Design review of a minibinder against IscX

The target was the Fe-S assembly protein IscX from Chloroflexota.

Target sequence: MLTWDASYEIALALREAHPDVDLERVGIEQLEQWVIALPDFSDDPAMANQGLLEAILRDWYEESSGV

Starting binder sequence: PSPVERVREYMRGVLDRARRGGAGRRYIKAAASALYRAAIMAGEDERALREVEDEIDRVERELLSLATPEEARRVREAFARLRELVEELRRRSA

Backbone model:
């Protein structure tokens, strides 16, 4: 069960779901929709905000880069 | 629930897993990311932000108590970066 609190785990799930995406081209609106669509996501979509989504994207980028 | 109440609930699970298996990289990252999220959600509420900062200190101490020397370096690095990011949030609010 993924809530907004589990932001690193959300980033891992996004990487698994979208292994070939160009992260530099991912917009915040697209990112939000992908999080909400995750099968294990179970939280209020209205609690998303730009700062949270940017943090998730940063985590995703770092995991994809091998560090 | 307040930002700190949410993160404390989540953190209980992370720390329980870390106690069983050690302060591995994934638990360090999960903890740091959740605390940063809590700081974002605290926003300009100074009391809430201070509670998140107190939780940052508590979680770091707990992870260090579980860590090997190599893990301890990773904990300190992750939490130093976390504190820098939180300071950036404070500057944007000021």
């Amino acid at each position: 069960m993924l809530t907004w609190d589990a932001s690193y785990e959300i980033a891992l799930a996004l990487r698994e779901a979208h292994p070939d995406v160009d992260l530099e081209r991912v917009g915040i609106e697209q990112l939000e929709q992908w999080v909400i669509a995750l099968p294990d996501f179970s939280d209020d979509p209205a609690m998303a905000n730009q700062g949270l989504l940017e943090a998730i994207l940063r985590d995703w980028y770092e995991e994809s880069s091998g560090v | 629930p307040s930002p700190v109440e949410r993160v404390r609930e989540y953190m209980r699970g992370v720390l329980d897993r870390a106690r069983r298996g050690g302060a591995g990289r994934r638990y360090i990252k999960a903890a740091a990311s959740a605390l940063y999220r809590a700081a974002i959600m605290a926003g300009e509420d100074e009391r809430a932000l201070r509670e998140v900062e107190d939780e940052i200190d508590r979680v770091e101490r707990e992870l260090l108590s579980l860590a090997t020397p190599e893990e301890a370096r990773r904990v300190r690095e992750a939490f130093a970066r976390l504190r820098e990011l939180v300071e950036e949030l404070r500057r944007r609010s000021a």

All structures and outcomes described here were computed, and statements about binding reflect the predicted quality of the interface without any experimental support.

The first step combined Y10L, S33H, M41S and R81N. The binder's Y10 had rested against target D5 and A6 and hydrogen-bonded to target E9. S33 had touched target Y8 and made hydrogen bonds to S7 and D59, M41 had grazed target M47 and N49, and R81 had paired with target E62 near the like-charged R58. Predicted binding was greatly reduced, and the starting design remained the current lead. The variant could not be placed on the target with confidence. Several polar links were probably disturbed together, but this step could not show which replacement mattered.

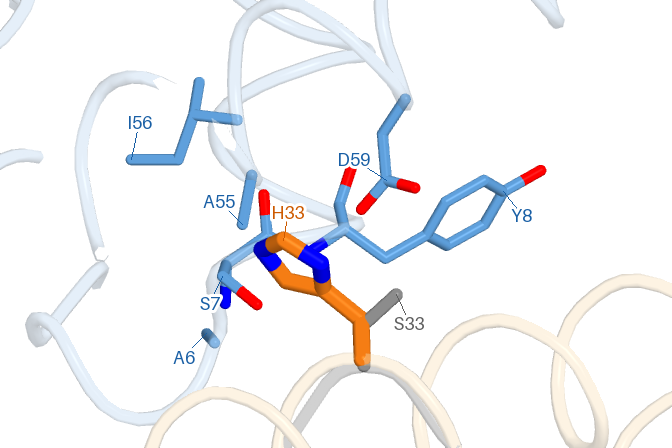
S33H is laid onto the earlier design's pose near target S7, Y8 and D59, with the old side chain in gray, the new one in orange and target residues in blue. The close-ups each come from a single predicted structure, whose polar contacts are dashed; the text goes by what most predictions agree on, which may be fewer bonds.

Step two made the single replacement L85R in the binder's fourth helix, where the leucine had no lasting contact with the target. The variant came out far ahead in the prediction and became the current lead. R85 formed a salt bridge with target E62 and lay against target R58. Elsewhere, the binder's R81 was no longer close to R58, and K29 lost a hydrogen bond to the backbone of target V67. A long, positive side chain could probably reach an acid that leucine could not use, and that pairing seemed to outweigh the nearby positive charge.

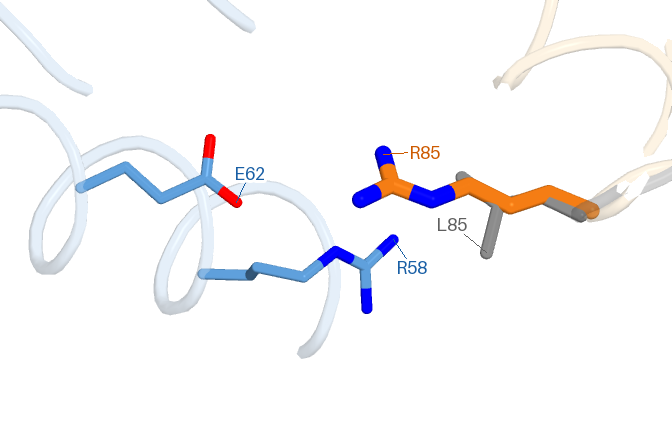
L85R is shown with target R58 and E62.

Step three reversed a charge in the first helix with R20E. The arginine had not engaged the target in any steady way. Predicted binding was essentially unchanged, and the replacement was not kept. The glutamate found no partner either, which suggested that this position was too far from the interface for its charge to matter much.

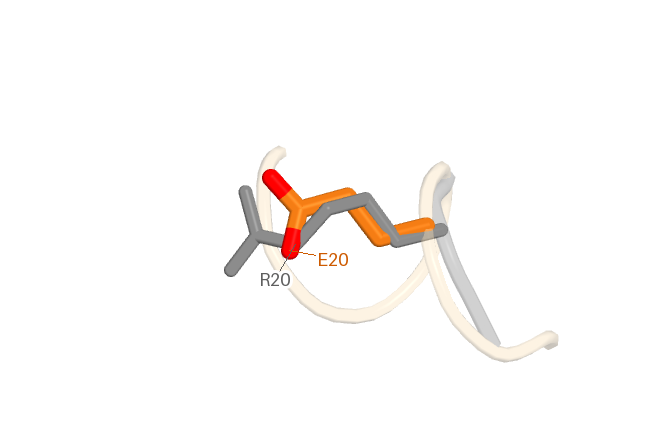
R20E is shown, with no target residue near enough to be drawn.

In step four, A30M lengthened a side chain in the second helix that had only brushed target Y8 and E9. The modelled interaction got stronger, and this design took over as the current lead. M30 settled against both target residues. Methionine is flexible and largely nonpolar, so it probably filled space that alanine had left open beside the tyrosine ring and the carbon stem of the glutamate.

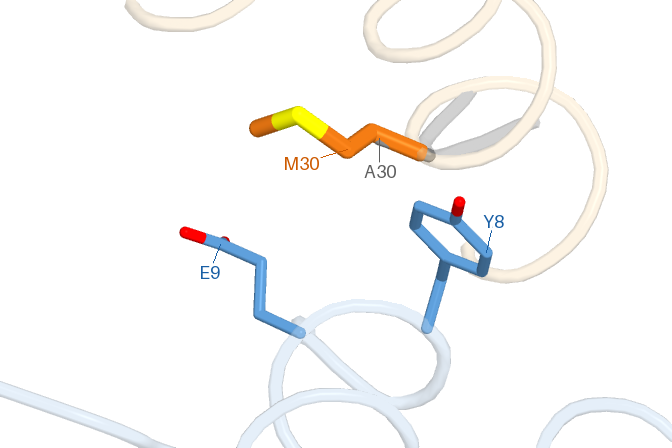
A30M is shown beside target Y8 and E9.

Step five altered the second helix with K29F, S33M, I40H and M41S. K29 had lain against target Y8 and formed a salt bridge with E62, while S33 had its contacts with target S7, Y8 and D59. I40 had lightly touched target N49, G51 and L52, and M41 had just reached N49. The combination was predicted to diminish binding sharply and was discarded. No reliable bound arrangement emerged. Phenylalanine could not preserve the salt bridge, and methionine may have been too large for the serine's place, though neither effect was isolated.

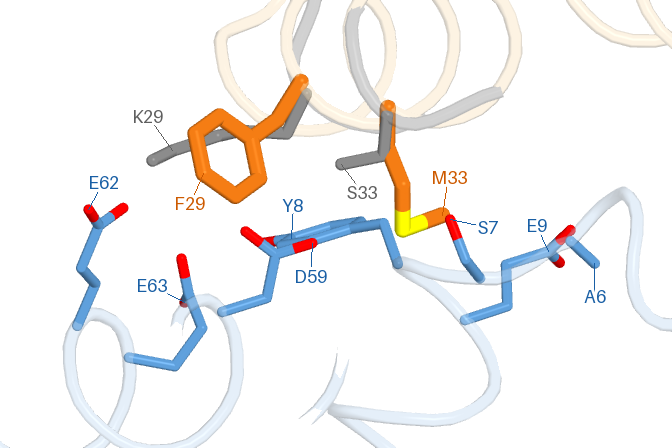
S33M and K29F are laid onto the earlier design's pose near target S7, Y8, D59 and E62.

R6Y, Y10K, Y36F and R81H came together in step six. The binder's R6 had formed salt bridges with target D5 and D43, and Y10 had contacted target D5, A6 and E9. Y36 had leaned on target A55, and R81 had paired with E62. This design fell far behind in the prediction, leaving the current lead in place. Its position on the target was uncertain. Replacing both arginines with mostly uncharged rings plausibly weakened the attraction to this acidic surface, but either tyrosine replacement could also have contributed.

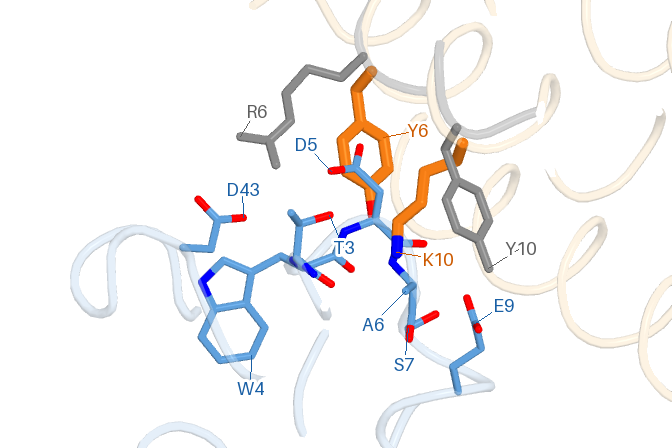
R6Y and Y10K are laid onto the earlier design's pose near target D5, A6, E9 and D43.

Step seven introduced Y10F, M30I, S33K and I40M. Y10 had supplied the hydrogen bond to target E9, and M30 had covered target Y8 and E9. S33 had sat among target S7, Y8 and D59, with I40 loosely against N49, G51 and L52. Together the replacements were expected to reduce affinity substantially, and none was retained. The model offered no dependable complex to inspect. Loss of the tyrosine hydroxyl, the shorter reach of a branched isoleucine and crowding by the lysine were all possible causes.

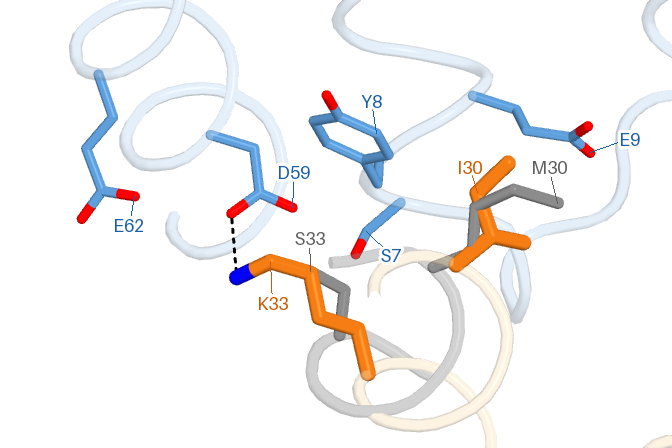
S33K and M30I are shown with target S7, Y8, E9, D59 and E62.

Step eight exchanged four arginines through R6K, R25F, R37K and R85A. R6 had paired with target D5 and D43, R25 with E63, and R85 with E62. R37 had bridged to target D5, hydrogen-bonded to the backbone of W4, and rested on W4 and L52. The modelled interaction became much weaker, so the current lead stood. The new contacts could not be read with confidence. Phenylalanine and alanine removed charge, while lysine kept it with less reach and fewer hydrogen-bond donors. Giving up R85 probably contributed, in view of step two, but its share was unknown.

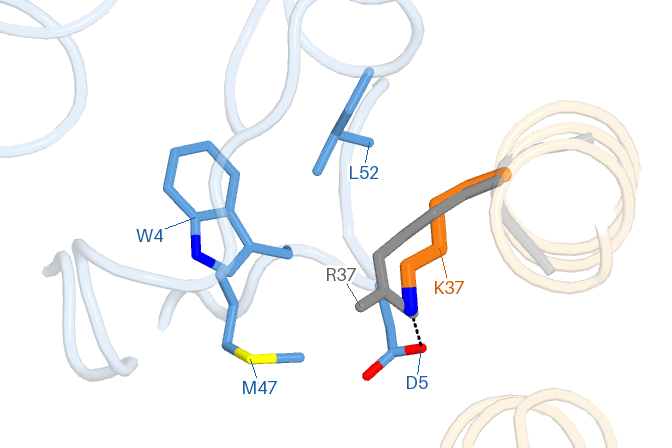
R37K is shown with target W4, D5, M47 and L52.

Step nine tested E77S in the fourth helix, at a glutamate with no persistent target contact. The variant came out about level in the prediction and was not adopted. The serine also stayed clear of the target. Removing a negative charge might seem helpful against an acidic protein, but this one apparently lay too far away to count.

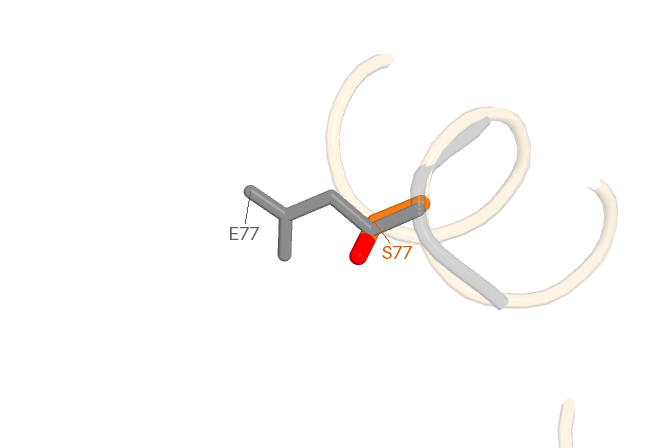
E77S is shown, with no target residue within drawing range.

In step ten, Y10L was made alone, replacing the first-helix tyrosine that lay on target D5 and A6 and hydrogen-bonded to target E9. Predicted binding dropped steeply, and the tyrosine was kept. The leucine variant had no convincing placement on the target. Leucine lacks both the flat ring and the hydroxyl, so it probably could neither fill the same space nor engage the glutamate. This replacement might by itself have accounted for the result of the first step.

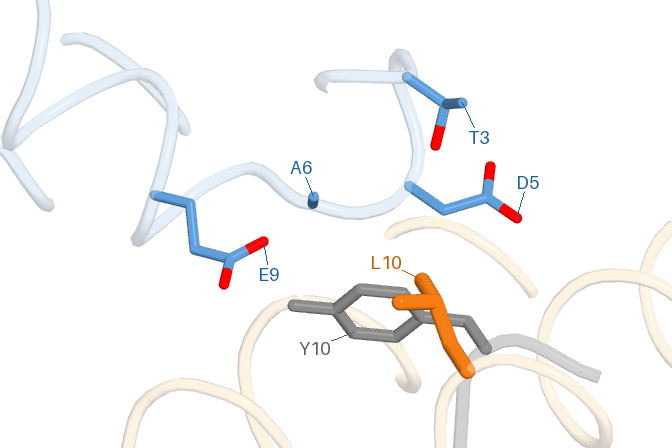
Y10L is shown near target D5, A6 and E9.

Step eleven made R37F in the second helix. The arginine had contacted target W4 and L52, with a hydrogen bond to the W4 backbone and a salt bridge to D5. The variant came out behind in the prediction and was set aside. F37 lay against target W4, D5, M47 and L52 but made neither polar link. The binder's R6 also stopped resting on D5, and S33 lost its backbone hydrogen bond to target S7. The bulky ring may have unsettled its neighbours without making up for what the arginine had provided, although the contacts did not establish the cause.

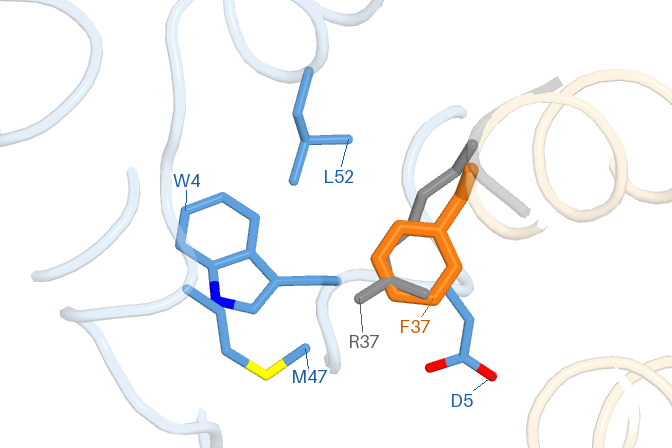
R37F is shown among target W4, D5, M47 and L52.

Step twelve applied E9R to the binder's own E9, a first-helix residue that had no stable contact with the target. The replacement was predicted to leave binding about the same, and the current lead was retained. R9 reached no target residue, despite being next in sequence to Y10. Neighbouring side chains on a helix point in different directions, so the added charge probably faced away from the target's acids.

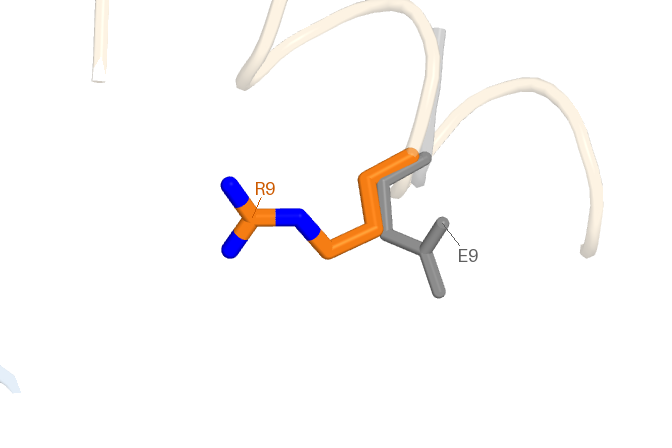
The binder's E9R is shown, with no target residue close enough to appear.

Step thirteen swapped one isomer for another with I40L. The isoleucine had made only glancing contact with target N49, G51 and L52. Predicted binding showed no clear change, and I40 stayed. The leucine sat more fully against G51 and L52, yet that closer contact brought no evident benefit. This patch seemed to accept either shape of medium-sized nonpolar side chain.

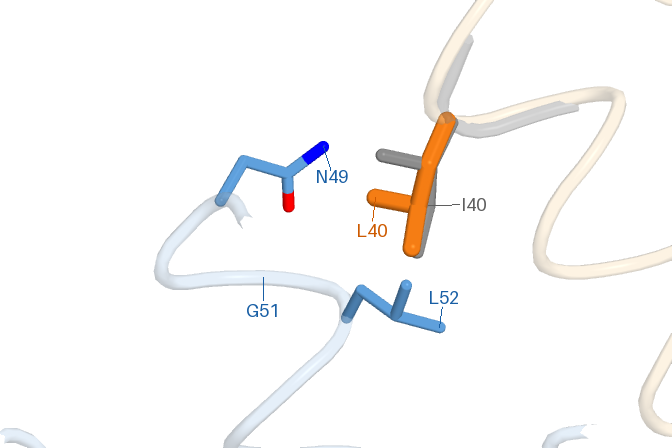
I40L is shown beside target N49, G51 and L52.

Step fourteen combined R6Y, K29N, S33L and Y36P. R6 had been linked to target D5 and D43, and K29 to target Y8 and E62. S33 had contacted target S7, Y8 and D59, and Y36 had covered A55. The design finished far behind in the prediction and went no further. How it would sit on the target was unresolved. The replacements removed positive charges, enlarged the serine and put a proline within a helix, and any of these could have been responsible.

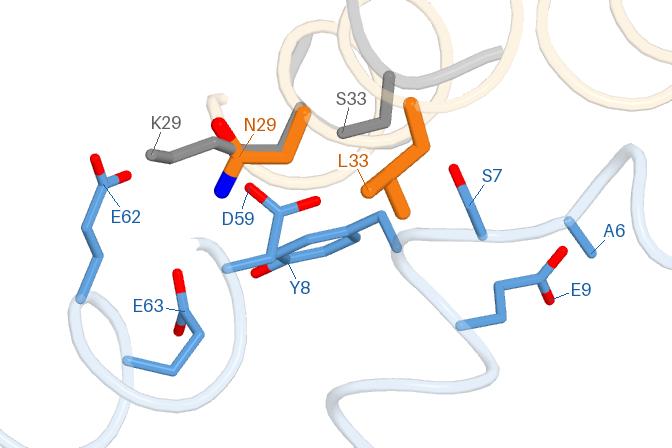
S33L and K29N are laid onto the earlier design's pose near target S7, Y8, D59 and E62.

Step fifteen made Y10F alone, removing just the hydroxyl from the binder residue that touched target D5 and A6 and hydrogen-bonded to target E9. This was expected to reduce affinity greatly, and the current lead was unchanged. F10 still lay on D5 and A6, but the bond to E9 was gone, as was the backbone hydrogen bond from the binder's S33 to target S7. Together with Y10L, this suggested that nonpolar contact was insufficient here and that the hydroxyl helped hold the binder in position.

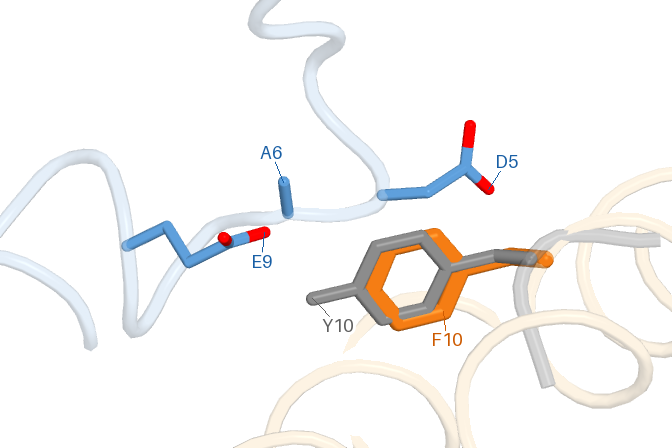
Y10F is shown with target D5, A6 and E9.

Step sixteen brought together D16E, G24S, R37P and L49R. The binder's D16 in the first helix, G24 in a loop and L49 in the third helix had no regular target contacts. R37 had engaged target W4, D5 and L52. Predicted binding was improved, and all four replacements entered the current lead. P37 rested on target D5 and L52, and the binder's M41 gained contact with target M47, while the other new residues stayed off the target. Y10 lost its contact with target D5, K29 its salt bridge to E62, and S33 its backbone hydrogen bond to S7.

The compact proline may have let the second helix settle differently, in a way that phenylalanine had not, and the other replacements may have affected the binder's fold. None was tested alone, and the contacts did not fully explain the gain. The result did indicate that the polar links of R37 were dispensable in this combination.

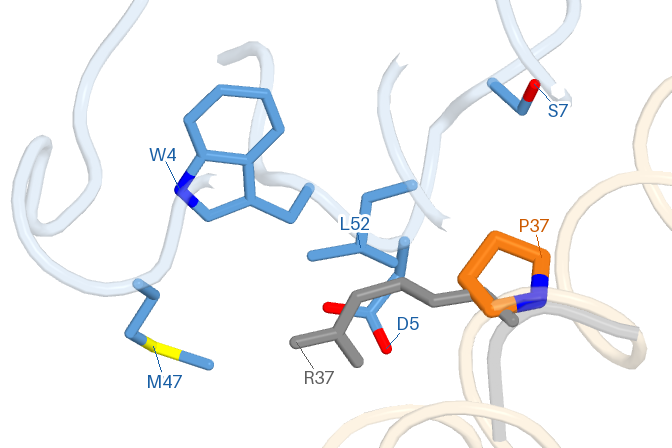
R37P is shown with target W4, D5, M47 and L52.

That design was the best overall, carrying L85R, A30M, D16E, G24S, R37P and L49R. It came out far ahead of the starting design in the prediction, with a confidently modelled interface.

Final binder sequence: PSPVERVREYMRGVLERARRGGASRRYIKMAASALYPAAIMAGEDERARREVEDEIDRVERELLSLATPEEARRVREAFARLRERVEELRRRSA

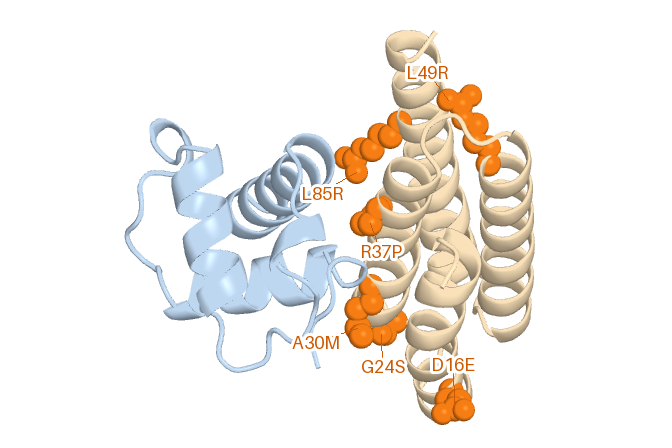
The whole final complex is shown with the target in pale blue, the binder in pale orange and the side chains that differ from the start as orange spheres.

Overall, the predictions favored a binder that paired positive side chains with this target's acids and fitted closely against the nonpolar surface between them. The best-supported choices were tyrosine at binder position 10, hydrogen-bonded to target E9, arginine at 85, paired with target E62, and methionine at 30, against target Y8 and E9. The final model also used R6 against target D5 and D43, R25 against E63, and K29 and S33 against Y8, with S33 hydrogen-bonded to its backbone. Those residues were replaced only in groups, so the case for keeping them was less direct.

Further along the binder's second helix, Y36 covered target A55, isoleucine or leucine at 40 suited G51 and L52, and M41 met W4 and M47. Proline at 37 was favored only together with its accompanying replacements. The predictions argued against removing the Y10 hydroxyl, placing phenylalanine at 37, or replacing several polar interface residues at once, and every group that enlarged S33 fared poorly. Charge changes at binder positions 9, 20 and 77 offered no predicted gain, which suggested that added positive charge was most useful where it could reach a target acid.